# Designing a minibinder for an actinomycete glyoxalase-like protein

The binder covers a patch of strands and loops on a glyoxalase-like domain-containing protein from Actinomycetes, where aromatic and aliphatic side chains lie among charged ones. The design is a 66-residue minibinder that meets this surface mainly through its first helix and second strand.

Target sequence: MRRTTARTRDRKARSVPSPIRTVTVDCEDPYTLALFWGAVVGSPISNEDQPGANEALVETPHGQPNILFLQVPEKKTVKNRLHFDLGPNSASRDEEVERVIALGATLYADFRTDDGMGFVVLADPEGNEFCIERSDAELAATPRDREVD

Starting binder sequence: MEDTAEIVLRLLNATEREIKNAIMRASNEFRAENGDDFLAKMRMERIEDGGDTEYIIYLKFIKKEQ

The predicted pose of the binder on its target:
Amino acid sequence: MRRTTARTRDRKARSVPSPIRTVTVDCEDPYTLALFWGAVVGSPISNEDQPGANEALVETPHGQPNILFLQVPEKKTVKNRLHFDLGPNSASRDEEVERVIALGATLYADFRTDDGMGFVVLADPEGNEFCIERSDAELAATPRDREVD
Amino acid sequence: MEDTAEIVLRLLNATEREIKNAIMRASNEFRAENGDDFLAKMRMERIEDGGDTEYIIYLKFIKKEQ
């Protein structure tokens, strides 16, 4: 029985998948939409962004892609083909729903249950749909019936 | 009076993600046929039977008032 005194890990060079650097939202009014989403995610927009600018950037909290708002001539006429799911981590889902509505969102669909499950669909100031799900704490504290054991 | 419509979904042993996906699919299909002038609401019943859980989901679409 022999033990090798050192093992060099044979690590072949490989490509890694490209990270999502930025989510770009095409919109009518980048400044107004960036103020809303910046308030939602807790990040100020750049002081260089001005009303009427053709783009605005929200620098999201650590570990998330930034959100870039880019002016386009087309209006939203159909449902989003891509939407955000928000997972609150310090507020309850219901507190976050109320906060985000107070920031300028509108209620699109209310899929909450009486026992605290489900989610809410809101629309941003340009009518883009997004979801608010249960917080991390609520998910951890409210196991489903099938999670027992 | 308000115009309303209801859709009933039945799911067996569904995870929370599967439940969310089914709700969203049904809501999106309803809105594609009927437009976005509706508020959607939901209630859900859970039926436990012999280690199985059946979810009965009632989606209600209420036309927004003018």

All structures and outcomes here are model predictions, unverified by experiment. Each candidate is compared with the parent sequence, the best design up to that point.

## 1. T15W

Binder T15 sits in a loop just before the first helix and has no steady target contact. With tryptophan there, the candidate ranks far worse and is dropped. The model cannot place it reliably on the target. The loop may not tolerate the substitution, though the contacts do not show why.

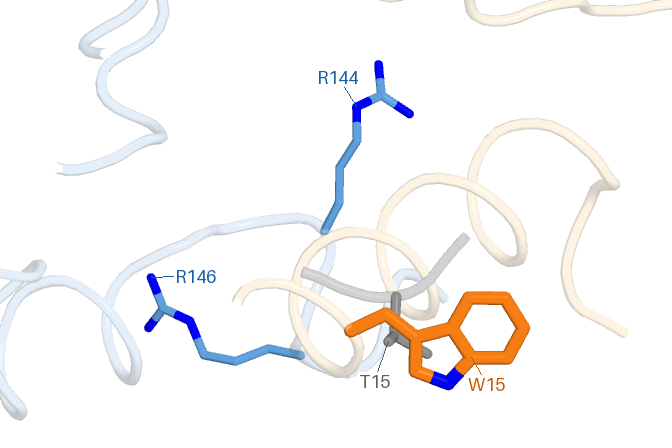
T15W near target R144 and R146, with the old side chain gray, the new one orange and target residues blue. Dashes in these pictures mark polar contacts in a single prediction; the text follows the consensus of the predictions, so the two can differ.

## 2. L12H, M42F and E48D

Binder M42, in the second strand, makes a backbone hydrogen bond with target D110 and rests against F111 and T113. Binder L12 and E48, in the first and second strands, lack steady target contacts. The substitutions are predicted to destabilize the complex severely and are discarded. No dependable binding mode emerges, and none can be blamed individually.

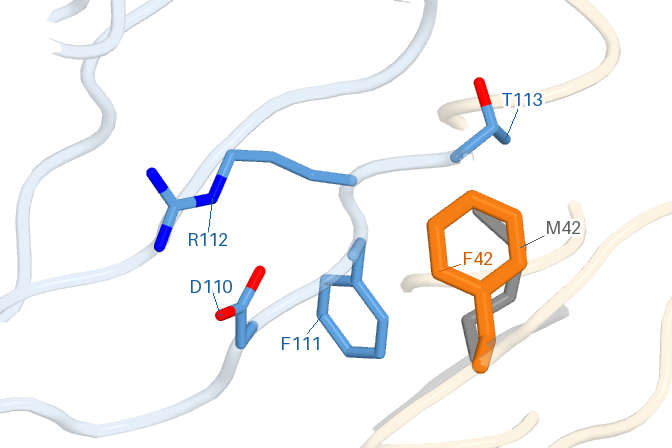
M42F beside target D110, F111, R112 and T113.

## 3. M42N

Asparagine replaces the binder methionine that pairs with target D110 and lies against F111 and T113. Predicted affinity is essentially unchanged, and the parent sequence stays. N42 gives up D110 and T113 but still touches F111 and hydrogen-bonds to its backbone, which may offset the losses.

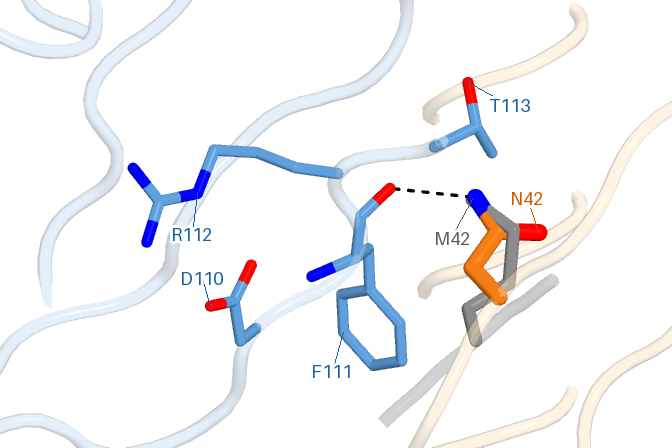
M42N with target D110, F111, R112 and T113.

## 4. A14L, T15V and K41L

Binder loop residues A14 and T15 have no steady partners, while K41, in the second strand, only grazes target D110 and F111. Computed binding goes down sharply, so the set is rejected. The candidate's position on the target is uncertain. This is another poor result involving T15, but the accompanying substitutions could also be responsible.

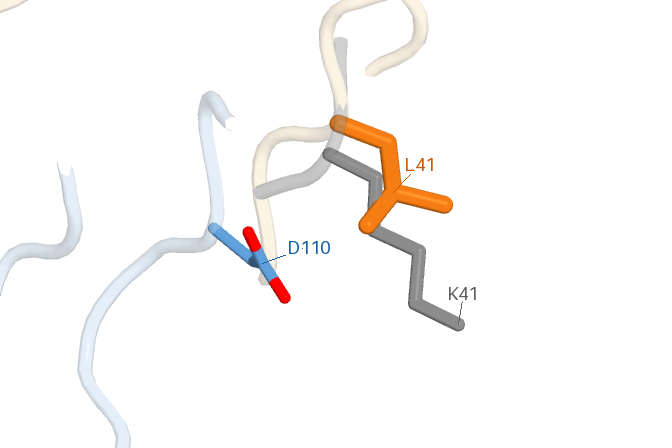
K41L next to target D110.

## 5. K20S

From the helix, binder K20 forms salt bridges with target D85 and E133 and lies along F119 and C131. Serine decreases predicted affinity, so lysine stays. S20 keeps only F119, and binder M24 loses target V121. This acidic site probably needs both the reach and the positive charge of lysine.

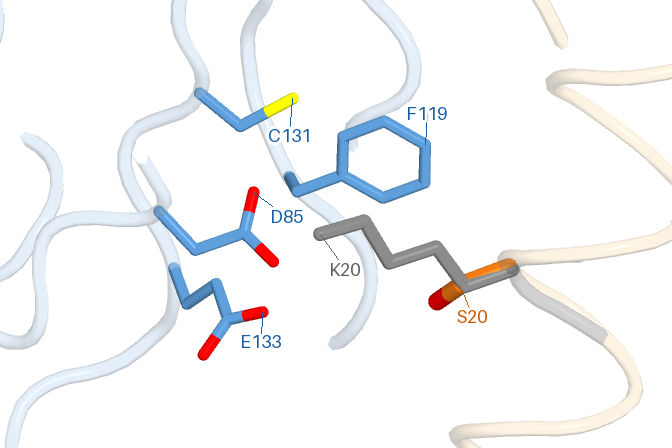
K20S among target D85, F119, C131 and E133.

## 6. S27D

Binder S27, further along the helix, just brushes target F111. The aspartate candidate ranks better and becomes the parent sequence. D27 sits against F111, and binder D36 now packs against target Y108 as well as hydrogen-bonding to it. With no new salt bridge, a closer fit is a likelier explanation than charge pairing.

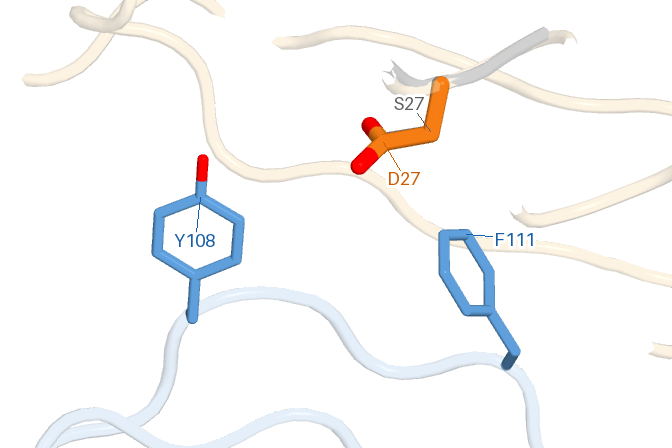
S27D near target Y108 and F111.

## 7. A40F

Binder A40, in the second strand, nestles against target A109 and F111 and shares a backbone hydrogen bond with D110. Phenylalanine is predicted to destabilize the complex and is not kept. F40 still touches A109 and F111, but the backbone bond disappears, as does binder D36's hold on target Y108. New contacts from binder E16 to target L139 and binder M24 to target C131 do not compensate. The large ring probably shifts the strand out of position.

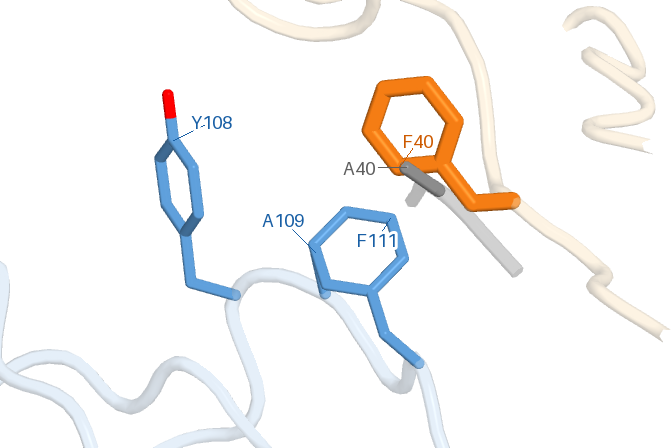
A40F against target Y108, A109 and F111.

## 8. R17F, I23L and D27N

All of these positions are in the binder helix. R17 has no steady partner, I23 touches target F111 and F119, and D27 touches F111. Computed binding holds level, leaving the parent sequence in place. F17 finds no partner, L23 and N27 touch only F111, and binder K20 loses target C131. The charge at position 27 may be dispensable, though opposing effects could be cancelling.

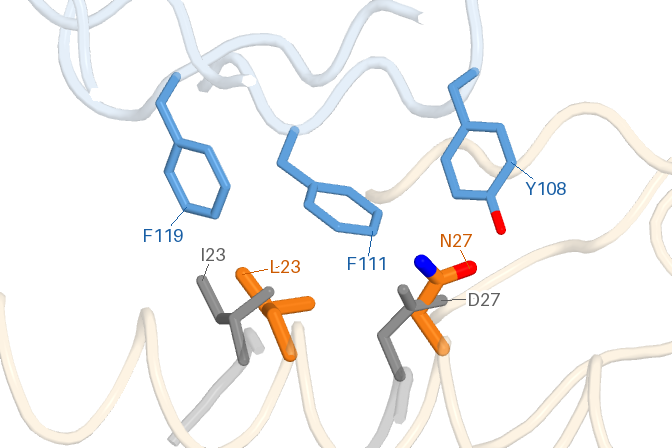
I23L and D27N with target Y108, F111 and F119.

## 9. A40P

Proline replaces the binder alanine that contacts target A109 and F111 and pairs with the D110 backbone. The candidate ranks about the same and is not adopted. P40 preserves the packing but loses the backbone bond. Binder D36 loses target Y108, yet also escapes the like charge of target E129, so the changes may roughly balance.

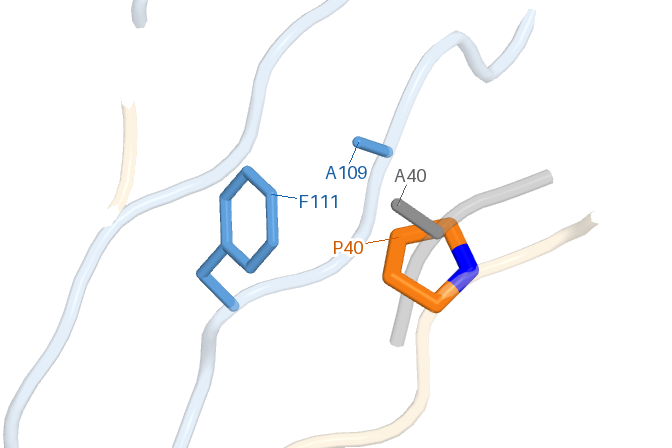
A40P facing target A109 and F111.

## 10. L59A

Binder L59 reaches from the third strand to target F111. Predicted affinity decreases with alanine, and leucine is retained. A59 makes no steady target contact, and binder D36 again loses target Y108. The shorter side chain likely leaves a gap in the hydrophobic cover around F111.

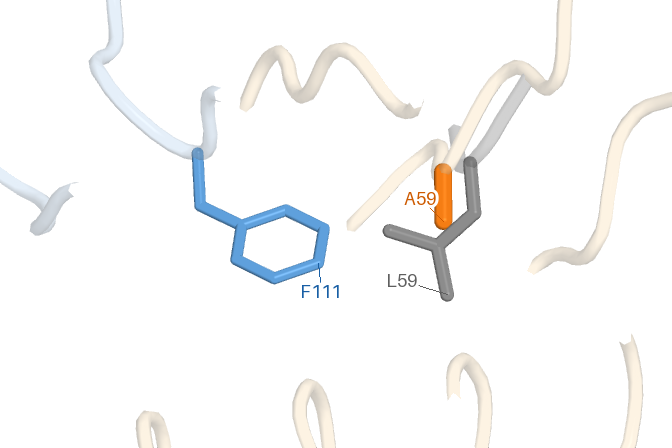
L59A opposite target F111.

## 11. K64R

Binder K64, in the terminal loop, has no lasting contact with the target. Arginine leaves computed binding much as it was, and the parent sequence stands. R64 does hydrogen-bond to the backbone of target L107, but a bond from a probably flexible, exposed tail may be worth little.

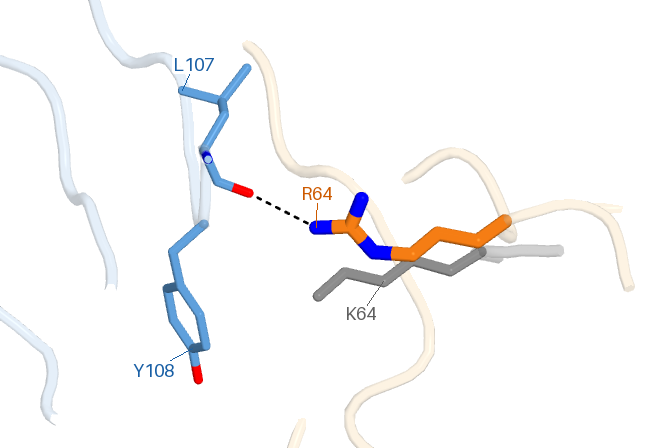
K64R near target L107 and Y108.

## 12. K41Y

Binder K41, in the second strand, makes only glancing contact with target D110 and F111. Tyrosine is predicted to stabilize the complex, and this candidate becomes the parent sequence. Y41 lies against D110, and binder L39 gains contact with target Y108. The broad ring may help seat the strand, and tyrosine is also generally comfortable in strands.

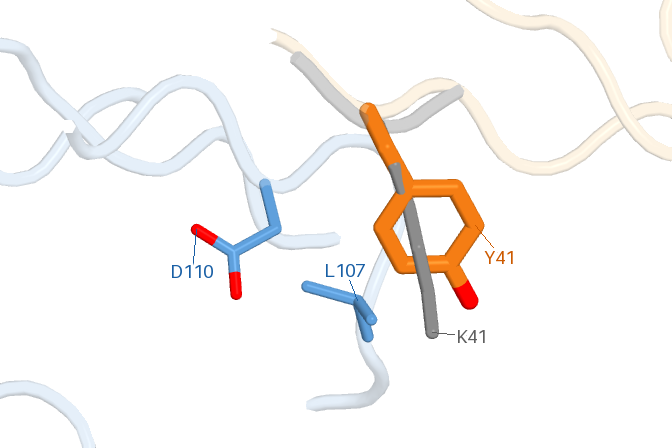
K41Y alongside target L107 and D110.

## 13. A40P

Proline is now tested beside Y41, replacing the binder alanine that touches target A109 and F111 and bonds to the D110 backbone. Computed binding goes down, and the candidate is set aside. As before, P40 keeps the packing while the backbone bond and binder D36's contacts with target Y108 vanish. These changes match candidate 9, so they do not explain the different outcome.

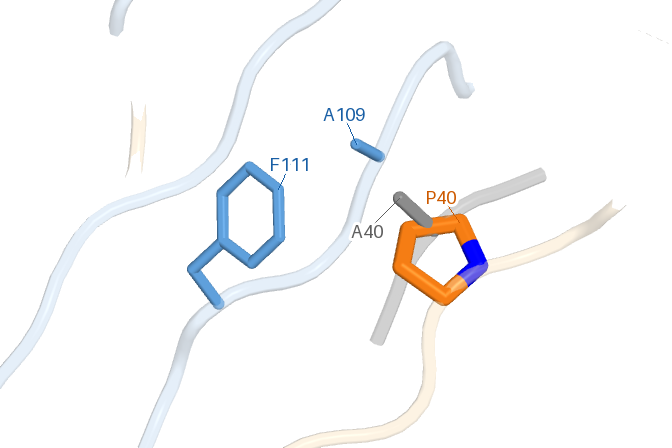
A40P in the Y41 background, with target A109 and F111.

## 14. D36F, A40G and R46Y

Binder loop residue D36 hydrogen-bonds to and rests on target Y108, close to the like-charged E129. In the binder's second strand, A40 engages target A109, D110 and F111, and R46 forms a salt bridge with target D115. The candidate ranks far worse and is dropped.

F36 and Y46 have no steady partners, and G40 scarcely reaches D110. Binder L39 loses target L107, although binder M44 gains target M117. The strand seems to lose its anchoring along its length, but no single substitution is isolated as the cause.

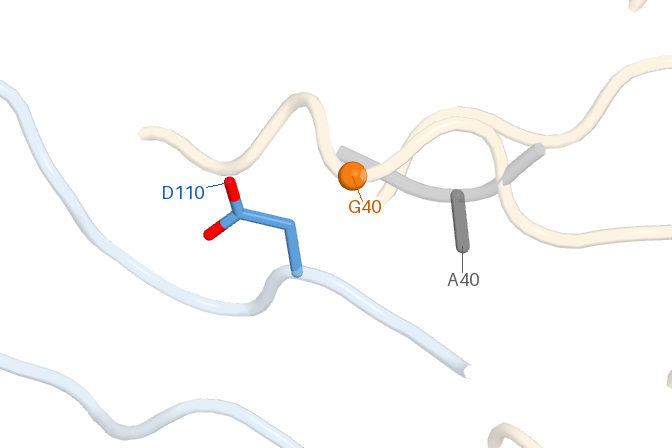
A40G near target D110, with the old binder overlaid on the new pose.

## 15. I23V, N28D and A40P

In the binder helix, I23 touches target F111 and F119, and N28 touches target K79. Binder A40 has its packing with target A109 and F111 and its backbone bond to D110. Predicted affinity increases, and all the substitutions enter the parent sequence.

V23 keeps both aromatic partners, while D28 adds a salt bridge to K79. P40 retains the packing and this time the backbone bond too, presumably through its carbonyl, since proline has no amide hydrogen. Binder D36 moves away from target Y108 and E129. The salt bridge is a plausible source of the gain, but it is not tested alone.

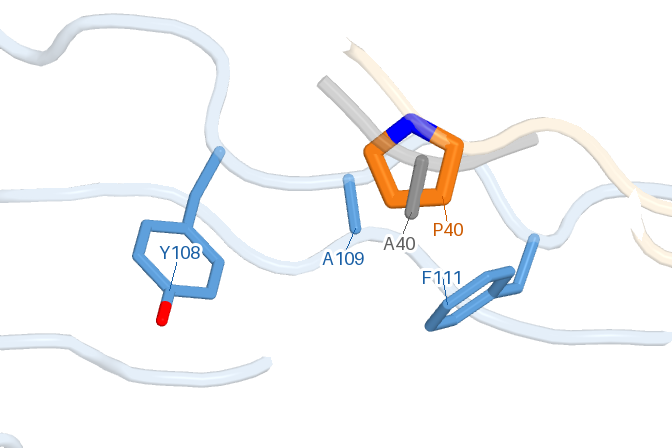
A40P, from the combined candidate, with target Y108, A109 and F111.

## 16. T15V, E16A and M24F

In this parent sequence, binder loop residue T15 touches target E147. On the binder helix, E16 forms a salt bridge with target R134, and M24 lies on target F119 and V121. The set is predicted to destabilize the complex greatly and is rejected. The model finds no trustworthy placement. A lost salt bridge, a crowding ring or a disturbed loop could each contribute.

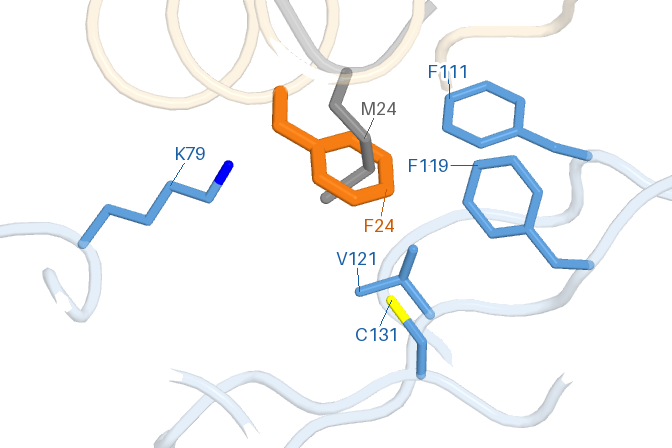
M24F overlaid on the earlier design's pose, near target K79, F111, F119, V121 and C131.

## The resulting design

Candidate 15 is the best overall, carrying I23V, S27D, N28D, A40P and K41Y. It ranks far better than the starting design, and its interface is predicted with confidence.

Final binder sequence: MEDTAEIVLRLLNATEREIKNAVMRADDEFRAENGDDFLPYMRMERIEDGGDTEYIIYLKFIKKEQ

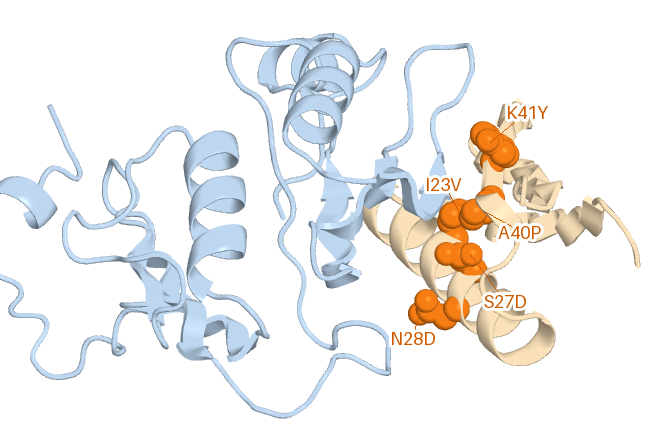
The final complex, with the target pale blue, the binder pale orange and side chains that differ from the start as orange spheres.

## What the target wants

The predictions favor a close-fitting cover over target F111 and F119. Binder V23, M24, P40, M42 and L59 supply nonpolar packing, with D27 also touching F111. Position 59 does better with leucine than alanine, whereas position 42 tolerates asparagine.

Around this core, the modelled interface pairs opposite charges. A long, positive side chain at binder position 20 meets target D85 and E133. Binder E16, R17 and D28 pair with target R134, D149 and K79, respectively, though their individual contributions are untested. Binder R31 hydrogen-bonds to target Y108.

Along the second strand, the predictions favor backbone pairing with target D110, tyrosine at binder position 41 and a compact residue at 40, where alanine fits and proline depends on context. They disfavor phenylalanine at 40 and shortening K20 or L59. Binder T15 is safest left alone, since every candidate that changes it ranks far worse, although only tryptophan is tested by itself.